# Reading a nanobody interface one side chain at a time

The target is a DUF1993 domain-containing protein from an unclassified Janthinobacterium, or possibly one domain of it.

Target sequence: MSVYAITIPCFAQMLRSLTTLLAKGEERAQALGFDAQNLLESRLAPDMHTLARQVEFTCTQAQEAVCRLTQQPLPLLETPANMPAARALIARTLELLAAADRAAIDASAQQPVAITLGGGLTFDMTGQEYAVNWATPQFYFHLVTAYNILRHNGVPLGKAEYVQHMFAYARPA

Starting nanobody, numbered sequentially along the chain: DVQLVESGGGLVQPGGSLRLSCAASESFRVKYVMAWYRQGPGEQRELVAVIFAEDDTDYADSVKGRFTISRDNAKNMVYLLMSNLRPEDTAVYYCNRVYERPWGQGTQVTVSS

A model of the two together, with the target as the first chain:
């Protein structure tokens, strides 16, 4: 199993979807005459992170996957303060994914990866275990939460936007 | 490590125009996503204009219609054309590849009321 193949291109295609989701949010805000900044500050519950933070965390999981699987220092990201900054963060993340070293990532499959949380809890895994059990669930948690914040606010989204890449596999009519 | 030097700031009257320049110390290998940020007194730095690899652009609402970002990759330059300037545009302006460090010195823009 290629650790690269199940992470990098998968994250990249879903980050392109996230760009579309945010664009749809901006279109809706413009059509209804409200400030798109309100969407970035929205959250599903008082104790859940804002859309801006969900975008940041989605990008963080993708960038950390590259860094952890290639033994590079972890990135330092900032929460985007406005929609252009959110678009820019996704674009920067896509640049990093496009430059990722496939051979280095695949070589990490049996190499140790450790994740230390606040309070000192450490998870010890292989690169493959990290990719499957941590990076992938964390990335999609934040991505789907971002989708749901937008949908909850009335942005006209459906699965066609979420998995827009699936149209490349469509059987011709 | 690419060094970026901002210039073109100055004192201008409200309604005036300025063009800021951002010179890179070496050629970019690819078209990076580049942005102009600003930081007013006691404020956090904010992105105000971004130009993407395909040369499409986006702007913070506070500057839409008044600011234009552009670039000339042959000269390794990024520009910010600012028009109809207001006192609230007073800030130090920075150019950088998005989410990159370190920051340059910036260029001061002062719009006197």
């Amino acid at each position: 199993m290629s650790v690269y193949a199940i992470t990098i291109p998968c994250f990249a295609q879903m980050l392109r979807s996230l760009t579309t989701l945010l664009a749809k949010g901006e279109e809706r805000a413009q059509a209804l005459g409200f400030d798109a900044q309100n969407l970035l500050e929205s959250r599903l519950a008082p104790d859940m992170h804002t859309l801006a933070r969900q975008v940041e965390f989605t990008c963080t999981q993708a960038q950390e996957a590259v860094c952890r699987l290639t033994q590079q220092p972890l990135p330092l990201l900032e929460t985007p303060a406005n929609m252009p900054a959110a678009r820019a963060l996704i674009a920067r993340t896509l640049e990093l994914l496009a430059a990722a070293d496939r051979a280095a990532i695949d070589a990490s499959a049996q190499q140790p990866v450790a994740i230390t949380l606040g309070g000192g809890l450490t998870f010890d895994m292989t690169g493959q275990e990290y990719a499957v059990n941590w990076a992938t669930p964390q990335f999609y948690f934040h991505l789907v939460t971002a989708y749901n914040i937008l949908r909850h606010n009335g942005v006209p989204l459906g699965k066609a936007e979420y998995v827009q890449h699936m149209f490349a596999y469509a059987r011709p009519a | 490590d690419v060094q970026l030097v901002e210039s073109g700031g100055g004192l201008v009257q409200p309604g005036g125009s300025l063009r800021l320049s951002c010179a890179a110390s070496e050629s970019f290998r690819v078209k990076y996503v580049m942005a102009w940020y600003r930081q007013g007194p006691g404020e956090q730095r904010e992105l105000v204009a971004v130009i993407f690899a395909e040369d499409d652009t986006d702007y913070a609402d506070s500057v839409k219609g008044r600011f234009t970002i552009s670039r000339d990759n042959a000269k390794n330059m990024v520009y910010l054309l600012m028009s109809n300037l207001r006192p609230e545009d007073t800030a130090v302006y920075y150019c950088n590849r998005v989410y990159e460090r370190p920051w340059g010195q910036g260029t001061q823009v002062t719009v006197s009321s």

Every structure and binding outcome here is a computed prediction rather than a measurement.

## Along the target's helix

The first mutant is Arg97Glu, in the nanobody's CDR3. Arg97 forms a salt bridge with the target's Glu95 and lies against its Arg92, despite their matching charges. Does reversing the charge gain or lose affinity?

It loses a great deal of predicted affinity, and the mutant cannot be placed reliably on the target. A glutamate might suit Arg92, but it would also turn the attraction to Glu95 into repulsion, which may matter more. The starting design remains the parent, the best design so far and the base for the next change.

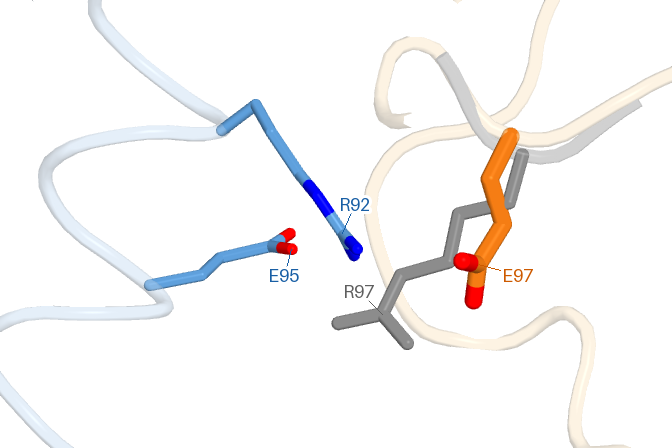
Arg97Glu laid onto the parent's pose beside Arg92 and Glu95, with the old side chain in gray, the new one in orange and target residues in blue. Throughout, dashed lines are the polar contacts of just the one model drawn; the discussion ignores those that don't recur across predictions.

Val50, in CDR2, only grazes the target's Pro84 and Ala88. Does Val50Ser improve binding?

No, predicted affinity drops. Serine grazes the same residues, and the nanobody's Tyr99 picks up the target's Glu78, but the salt bridges from Asp56 to target Arg87 and from Arg97 to target Glu95 disappear. Valine may be a nonpolar support that keeps its neighbors in position.

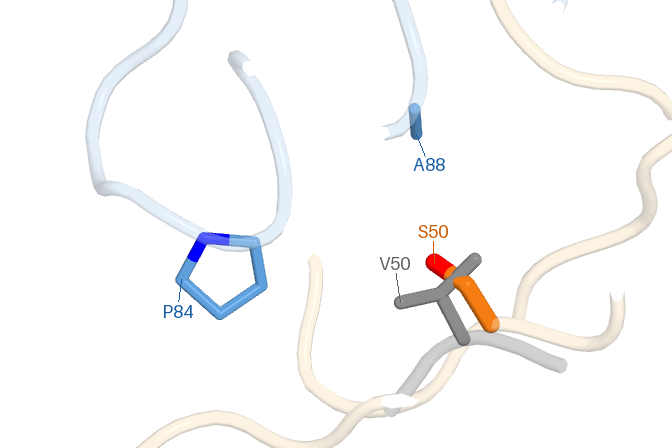
Val50Ser beside the target's Pro84 and Ala88.

Tyr99, in CDR3, hydrogen bonds to the backbone of the target's Ala85 and rests against Ala88, Leu89 and Arg92. What is the effect of Tyr99Phe?

Negative, and strongly so in the prediction, which finds no dependable binding arrangement. Phenylalanine keeps the ring but lacks the hydroxyl, so the likely problem is the loss of a hydrogen-bonding group at this spot.

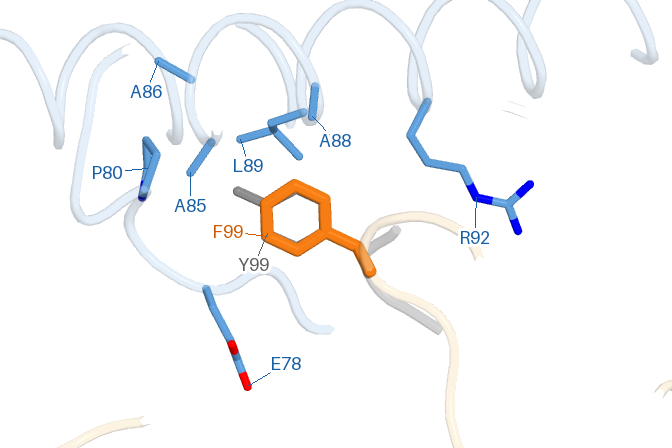
Tyr99Phe among target residues including Glu78, Ala85, Ala88, Leu89 and Arg92.

Phe52, in CDR2, lies across the target's Arg87, Ala88 and Ala91. Is Phe52Lys good or bad for binding?

Very bad, according to the model, which cannot settle on a complex. Lysine offers no flat, nonpolar face to the alanines and would bring a positive charge close to Arg87. Either could explain the loss.

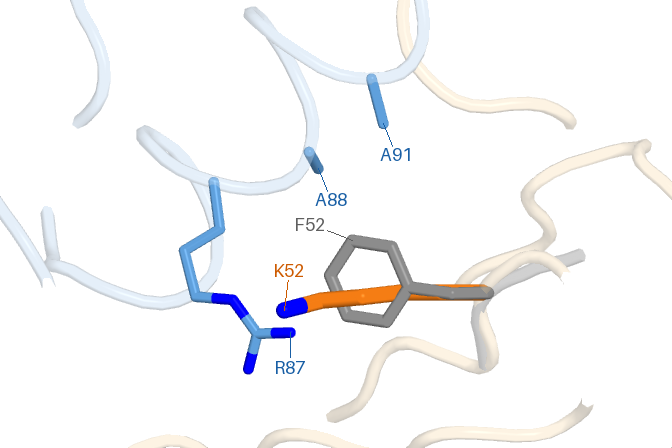
Phe52Lys laid onto the parent's pose beside the target's Arg87, Ala88 and Ala91.

## CDR1 and its neighbors at the interface

Tyr32, in CDR1, makes only glancing contact with the target's Glu95. Does Tyr32Arg gain or lose affinity relative to the parent?

It gains predicted affinity and becomes the new parent. Arg32 lies against Glu95, though it also comes near the positive Arg92. Elsewhere, the nanobody's Val50, Val98 and Tyr99 gain contact with the target's Ala88, Leu89 and Glu78, respectively. Arg97 gives up its salt bridge, and Tyr99 lets go of Ala85 and Ala88.

A polar, positive side chain plausibly suits the acidic Glu95, but with so much shifting, the benefit is hard to assign to one contact.

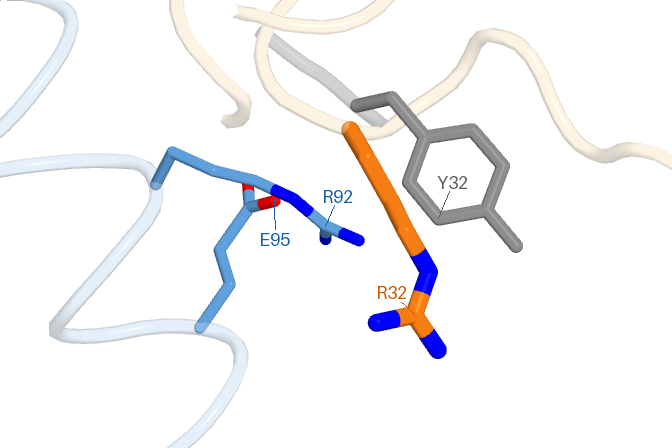
Tyr32Arg beside the target's Arg92 and Glu95.

Back in CDR2, Phe52 still covers the target's Arg87, Ala88 and Ala91. Can Phe52Tyr improve on that?

No, predicted affinity falls sharply. Tyrosine keeps only the contact with Ala91, and the nanobody's Asp56 loses its salt bridge to Arg87. The added hydroxyl probably fits poorly here, moving the ring off the helix and disturbing the charged pair next door.

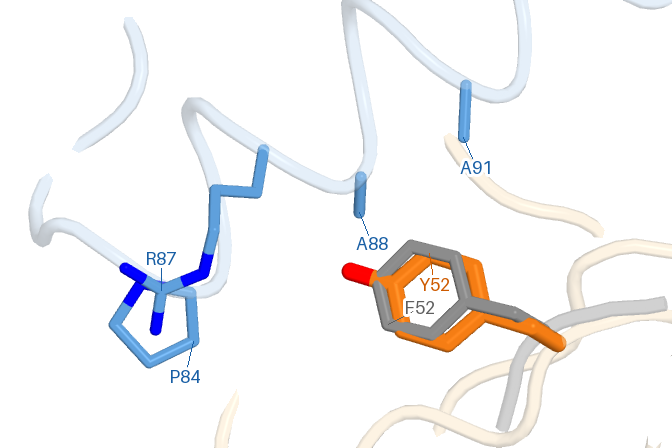
Phe52Tyr with the target's Pro84, Arg87, Ala88 and Ala91.

The parent's Arg32 sits against the target's Glu95 and near its Arg92. What does Arg32Pro do to binding?

The predicted effect is strongly negative. Proline hardly reaches Glu95. Arg97 and Tyr99 recover their earlier contacts, but the nanobody's Val33, Val50 and Val98 each lose some packing against the helix. Proline has no hydrogen bond to offer the glutamate, and its rigid ring may also reshape CDR1.

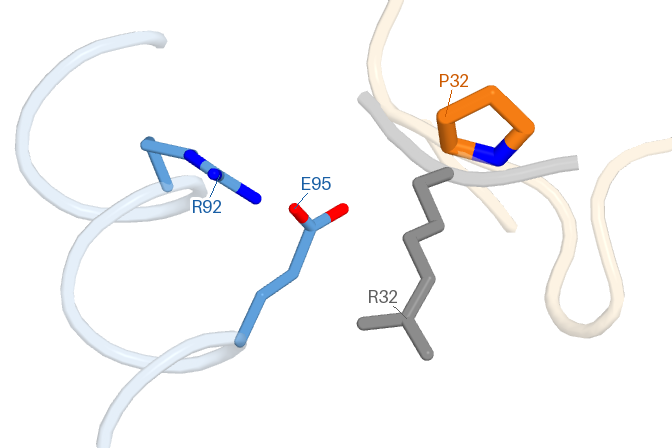
Arg32Pro beside the target's Arg92 and Glu95.

In this parent, Arg97 is near the target's like-charged Arg92 and no longer bridges to Glu95. Good or bad for binding: Arg97Ile?

Bad, by a wide predicted margin. Isoleucine makes no lasting contact with the target. The nanobody's Arg32 now forms a salt bridge with Glu95 and Tyr99 returns to Ala85 and Ala88, but Val33, Val50 and Val98 again lose packing.

Arg97's own contacts do not explain its value. Since both glutamate and isoleucine do poorly, it may help hold the loops in shape or supply positive charge in the vicinity of Glu95.

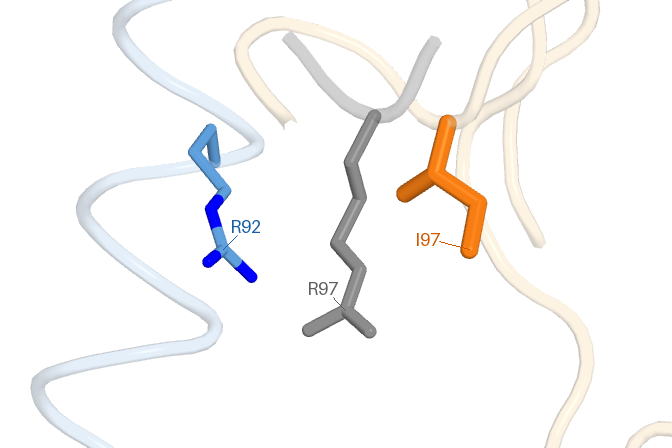
Arg97Ile beside the target's Arg92.

Arg32Leu puts a nonpolar side chain where arginine meets the target's Glu95 and approaches Arg92. Does affinity rise or fall?

It falls steeply in the prediction. Leucine only brushes Glu95. Arg97's salt bridge and Tyr99's backbone hydrogen bond return, while the contacts that Val50, Val98 and Tyr99 gained with Arg32 are lost. Leucine lacks proline's backbone constraint, so their shared inability to offer Glu95 a polar partner is the simpler explanation.

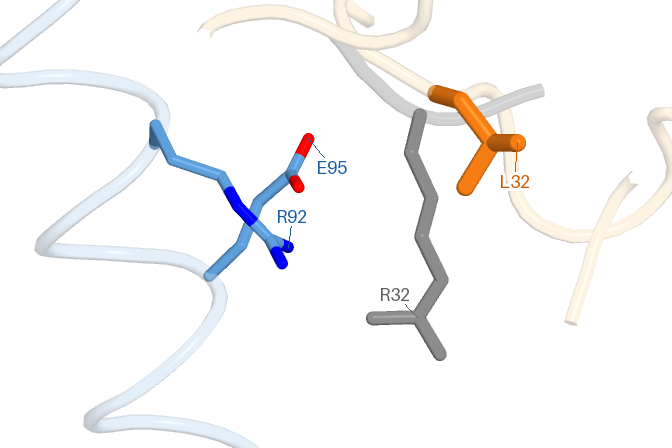
Arg32Leu beside the target's Arg92 and Glu95.

## Around the target's Pro84

Asp58, in CDR2, touches the target's Pro84 and forms a salt bridge with Arg87, with the target's like-charged Glu26 nearby. Does lengthening it with Asp58Glu help?

No, predicted affinity drops a long way. Glutamate keeps the salt bridge and the Pro84 contact, and even lies against Arg87, while the nanobody's Val98 loses the target's Leu89. These contacts hardly account for so large a loss. Perhaps the shorter aspartate holds the two proteins at a better spacing.

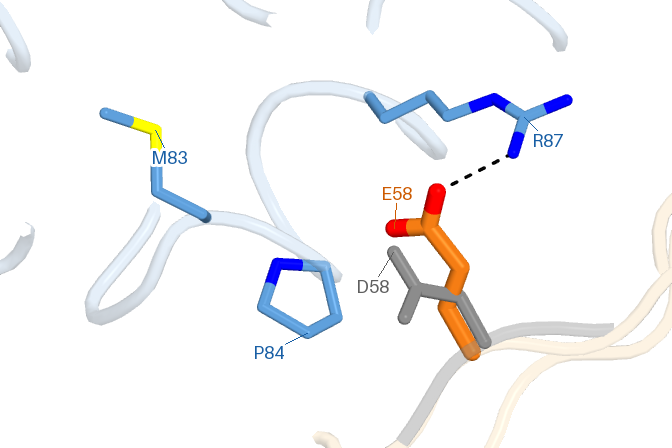
Asp58Glu with the target's Met83, Pro84 and Arg87.

Asp58Trp replaces the same partner of the target's Pro84 and Arg87 with a large aromatic ring. What is the effect?

Negative, and heavily so: the prediction yields no trustworthy complex. Tryptophan cannot form the salt bridge and is probably too bulky. Together with the glutamate mutant, it suggests a site that needs a short acid.

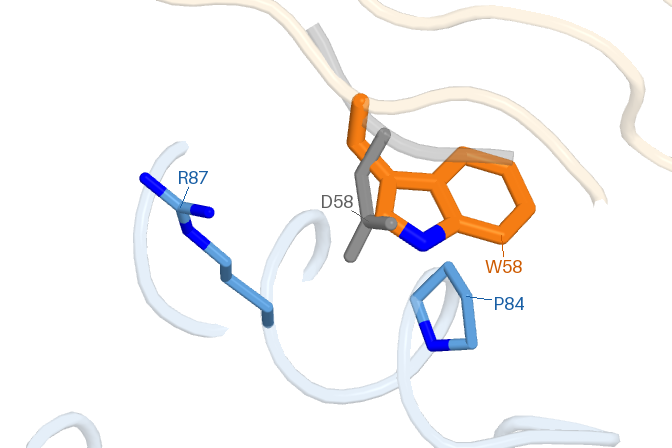
Asp58Trp beside the target's Pro84 and Arg87.

Next door in CDR2, Tyr59 just skims the target's Pro84. Is Tyr59Val good or bad?

Bad, with a clear drop in predicted binding. Valine skims Pro84 too, and the nanobody's Val98 loses contact with the target's Leu89. Little changes at the site itself, so the tyrosine may matter mainly for the nanobody's own structure.

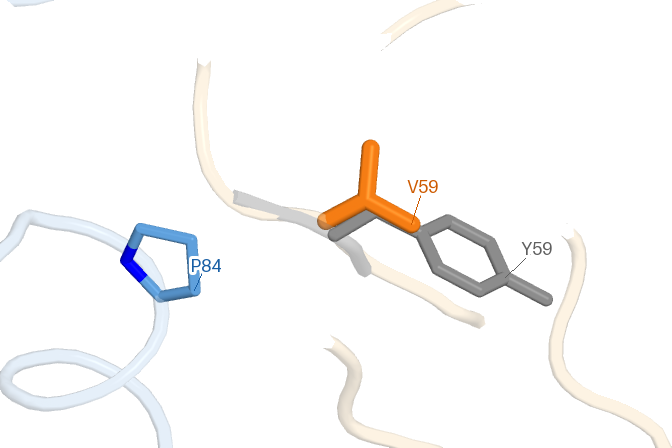
Tyr59Val beside the target's Pro84.

## The target's Glu78 and Glu95

In the current parent, Tyr99 rests against Glu78, in a target loop. Does Tyr99Ser gain or lose affinity?

It gains predicted affinity and takes over as parent, carrying Arg32 with it. Serine keeps the contact with Glu78 and adds a hydrogen bond to it. The earlier Tyr99Phe mutant had a different parent, but the two results together suggest that a hydroxyl is more useful here than a ring.

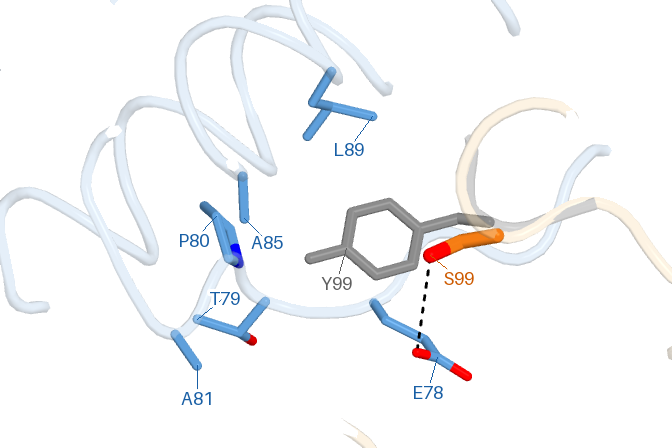
Tyr99Ser among target residues including Glu78, Pro80, Ala85 and Leu89.

Arg32 still lies against the target's Glu95 and close to its Arg92. Does Arg32Ser improve binding?

Yes, predicted affinity improves, and this mutant becomes the parent. Ser32 hydrogen bonds to Glu95 without bringing a positive charge near Arg92. The nanobody's Arg101 gains a hydrogen bond to the backbone of target Leu76, Asp58 is no longer close to target Glu26, and Ser99 eases away from Glu78.

Position 32 therefore seems to need a well-placed polar partner for Glu95 more than a charge. Proline and leucine offer none, and tyrosine makes little contact with the glutamate.

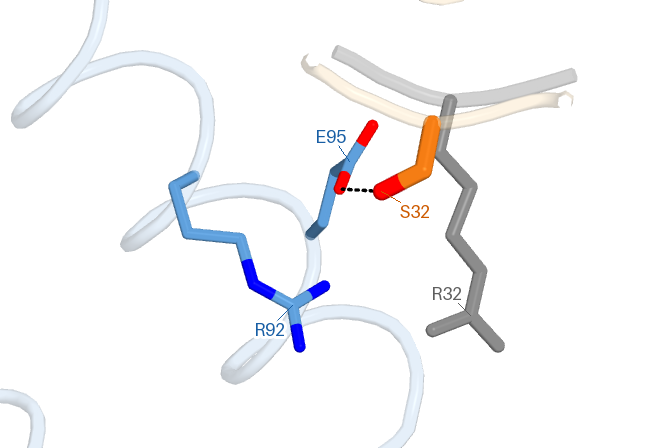
Arg32Ser beside the target's Arg92 and Glu95.

## The alanine patch and the loop at Leu76

Phe52Met puts a flexible, nonpolar chain in place of the ring covering the target's Arg87, Ala88 and Ala91. What is its effect on binding?

Negative, the model says. Like tyrosine, methionine touches only Ala91 and costs Asp56 its salt bridge with Arg87. New contacts from the nanobody's Arg45 to target Glu78 and from Val98 to target Leu89 do not make up the difference. The patch appears to need phenylalanine's shape as well as its nonpolar character.

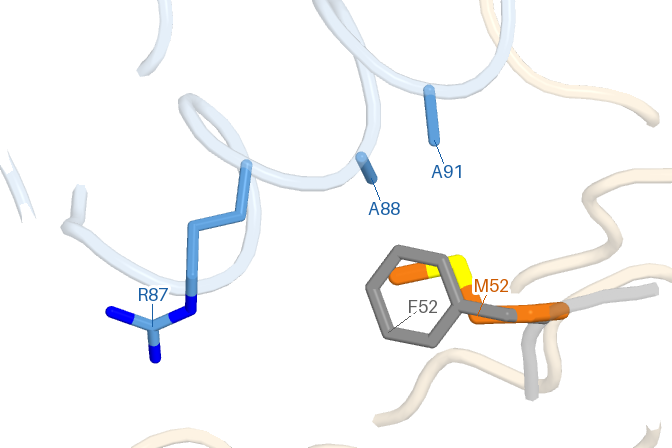
Phe52Met with the target's Arg87, Ala88 and Ala91.

Arg101, in CDR3, forms a salt bridge with the target's Glu78, leans on Leu76 and hydrogen bonds to its backbone. Good or bad: Arg101Thr?

Bad for predicted binding. Threonine makes no steady contact with the target, probably because it is too short to reach the loop and has no charge to attract Glu78.

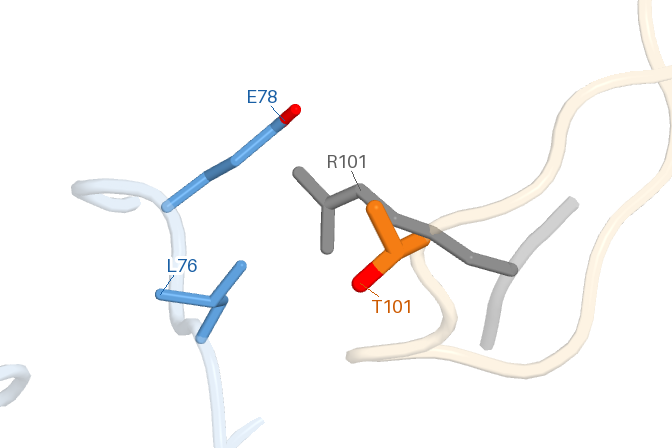
Arg101Thr beside the target's Leu76 and Glu78.

Arg101Lys puts a different positive group where arginine holds the target's Leu76 and Glu78. Does it gain or lose affinity?

Neither: predicted affinity is about the same, and the parent keeps Arg101. Lysine makes only faint contact with Glu78 and none with Leu76. Set beside threonine, this suggests that a long, positive side chain near the acidic loop matters more than arginine's particular bonds.

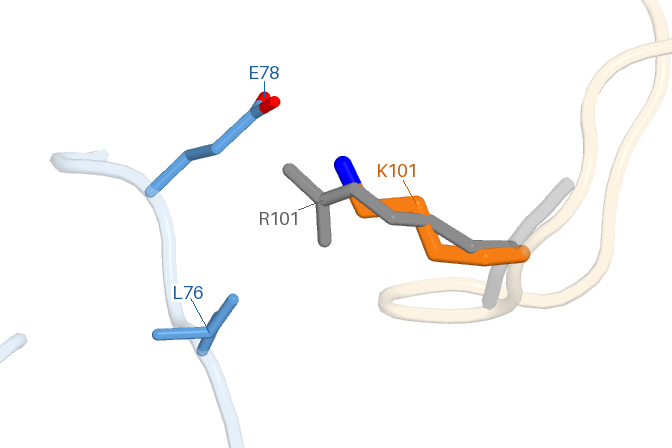
Arg101Lys beside the target's Leu76 and Glu78.

## What this target wants from a binder

The best design overall is Tyr32Ser/Tyr99Ser relative to the start. It is predicted to bind far better than the starting nanobody, and its interface is modelled with confidence.

Final sequence: DVQLVESGGGLVQPGGSLRLSCAASESFRVKSVMAWYRQGPGEQRELVAVIFAEDDTDYADSVKGRFTISRDNAKNMVYLLMSNLRPEDTAVYYCNRVSERPWGQGTQVTVSS

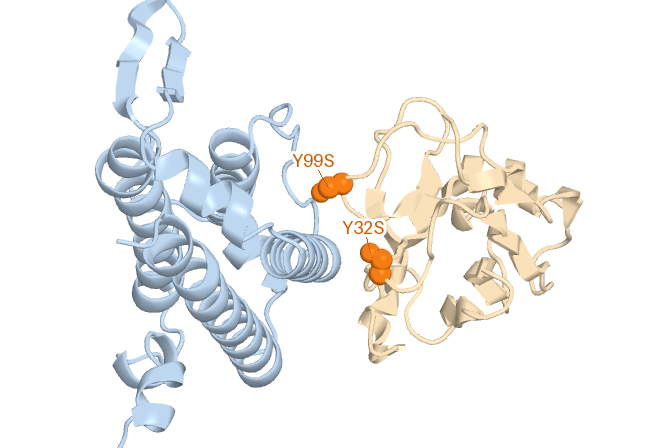
The final complex, with the target in pale blue, the nanobody in pale orange and the side chains that differ from the start as orange spheres.

The predictions favor close nonpolar cover of the target's helix from Pro84 to Glu95. The nanobody's Phe52 spans Arg87, Ala88 and Ala91, and none of the replacements tried matches it. Val33, Val50 and Val98 gather around Ala88. The framework's Leu47 covers Pro84 and Ala85 and makes a backbone hydrogen bond to the target's Asn82.

Around that core, they favor complementary charges. The nanobody's Asp56 and Asp58 pair with target Arg87, with the short aspartate preferred at 58, and its Glu100 pairs with target Arg92. Position 101 takes arginine or lysine facing the target's Glu78. Val33, Leu47, Asp56, Val98 and Glu100 are never varied, so their roles rest on modelled contacts alone.

Small hydroxyl side chains do best at nanobody positions 32 and 99. Ser32 hydrogen bonds to the target's Glu95. Ser99 bonds to Glu78 when first introduced, though that contact is not a firm feature of the final model.

The predictions argue against nonpolar residues at 32, phenylalanine at 99, anything larger at 58, and a short, neutral residue at 101. They also favor leaving Val50, Tyr59 and Arg97 in place, since replacing each lowers predicted binding even where its direct contacts look slight or unfavorable.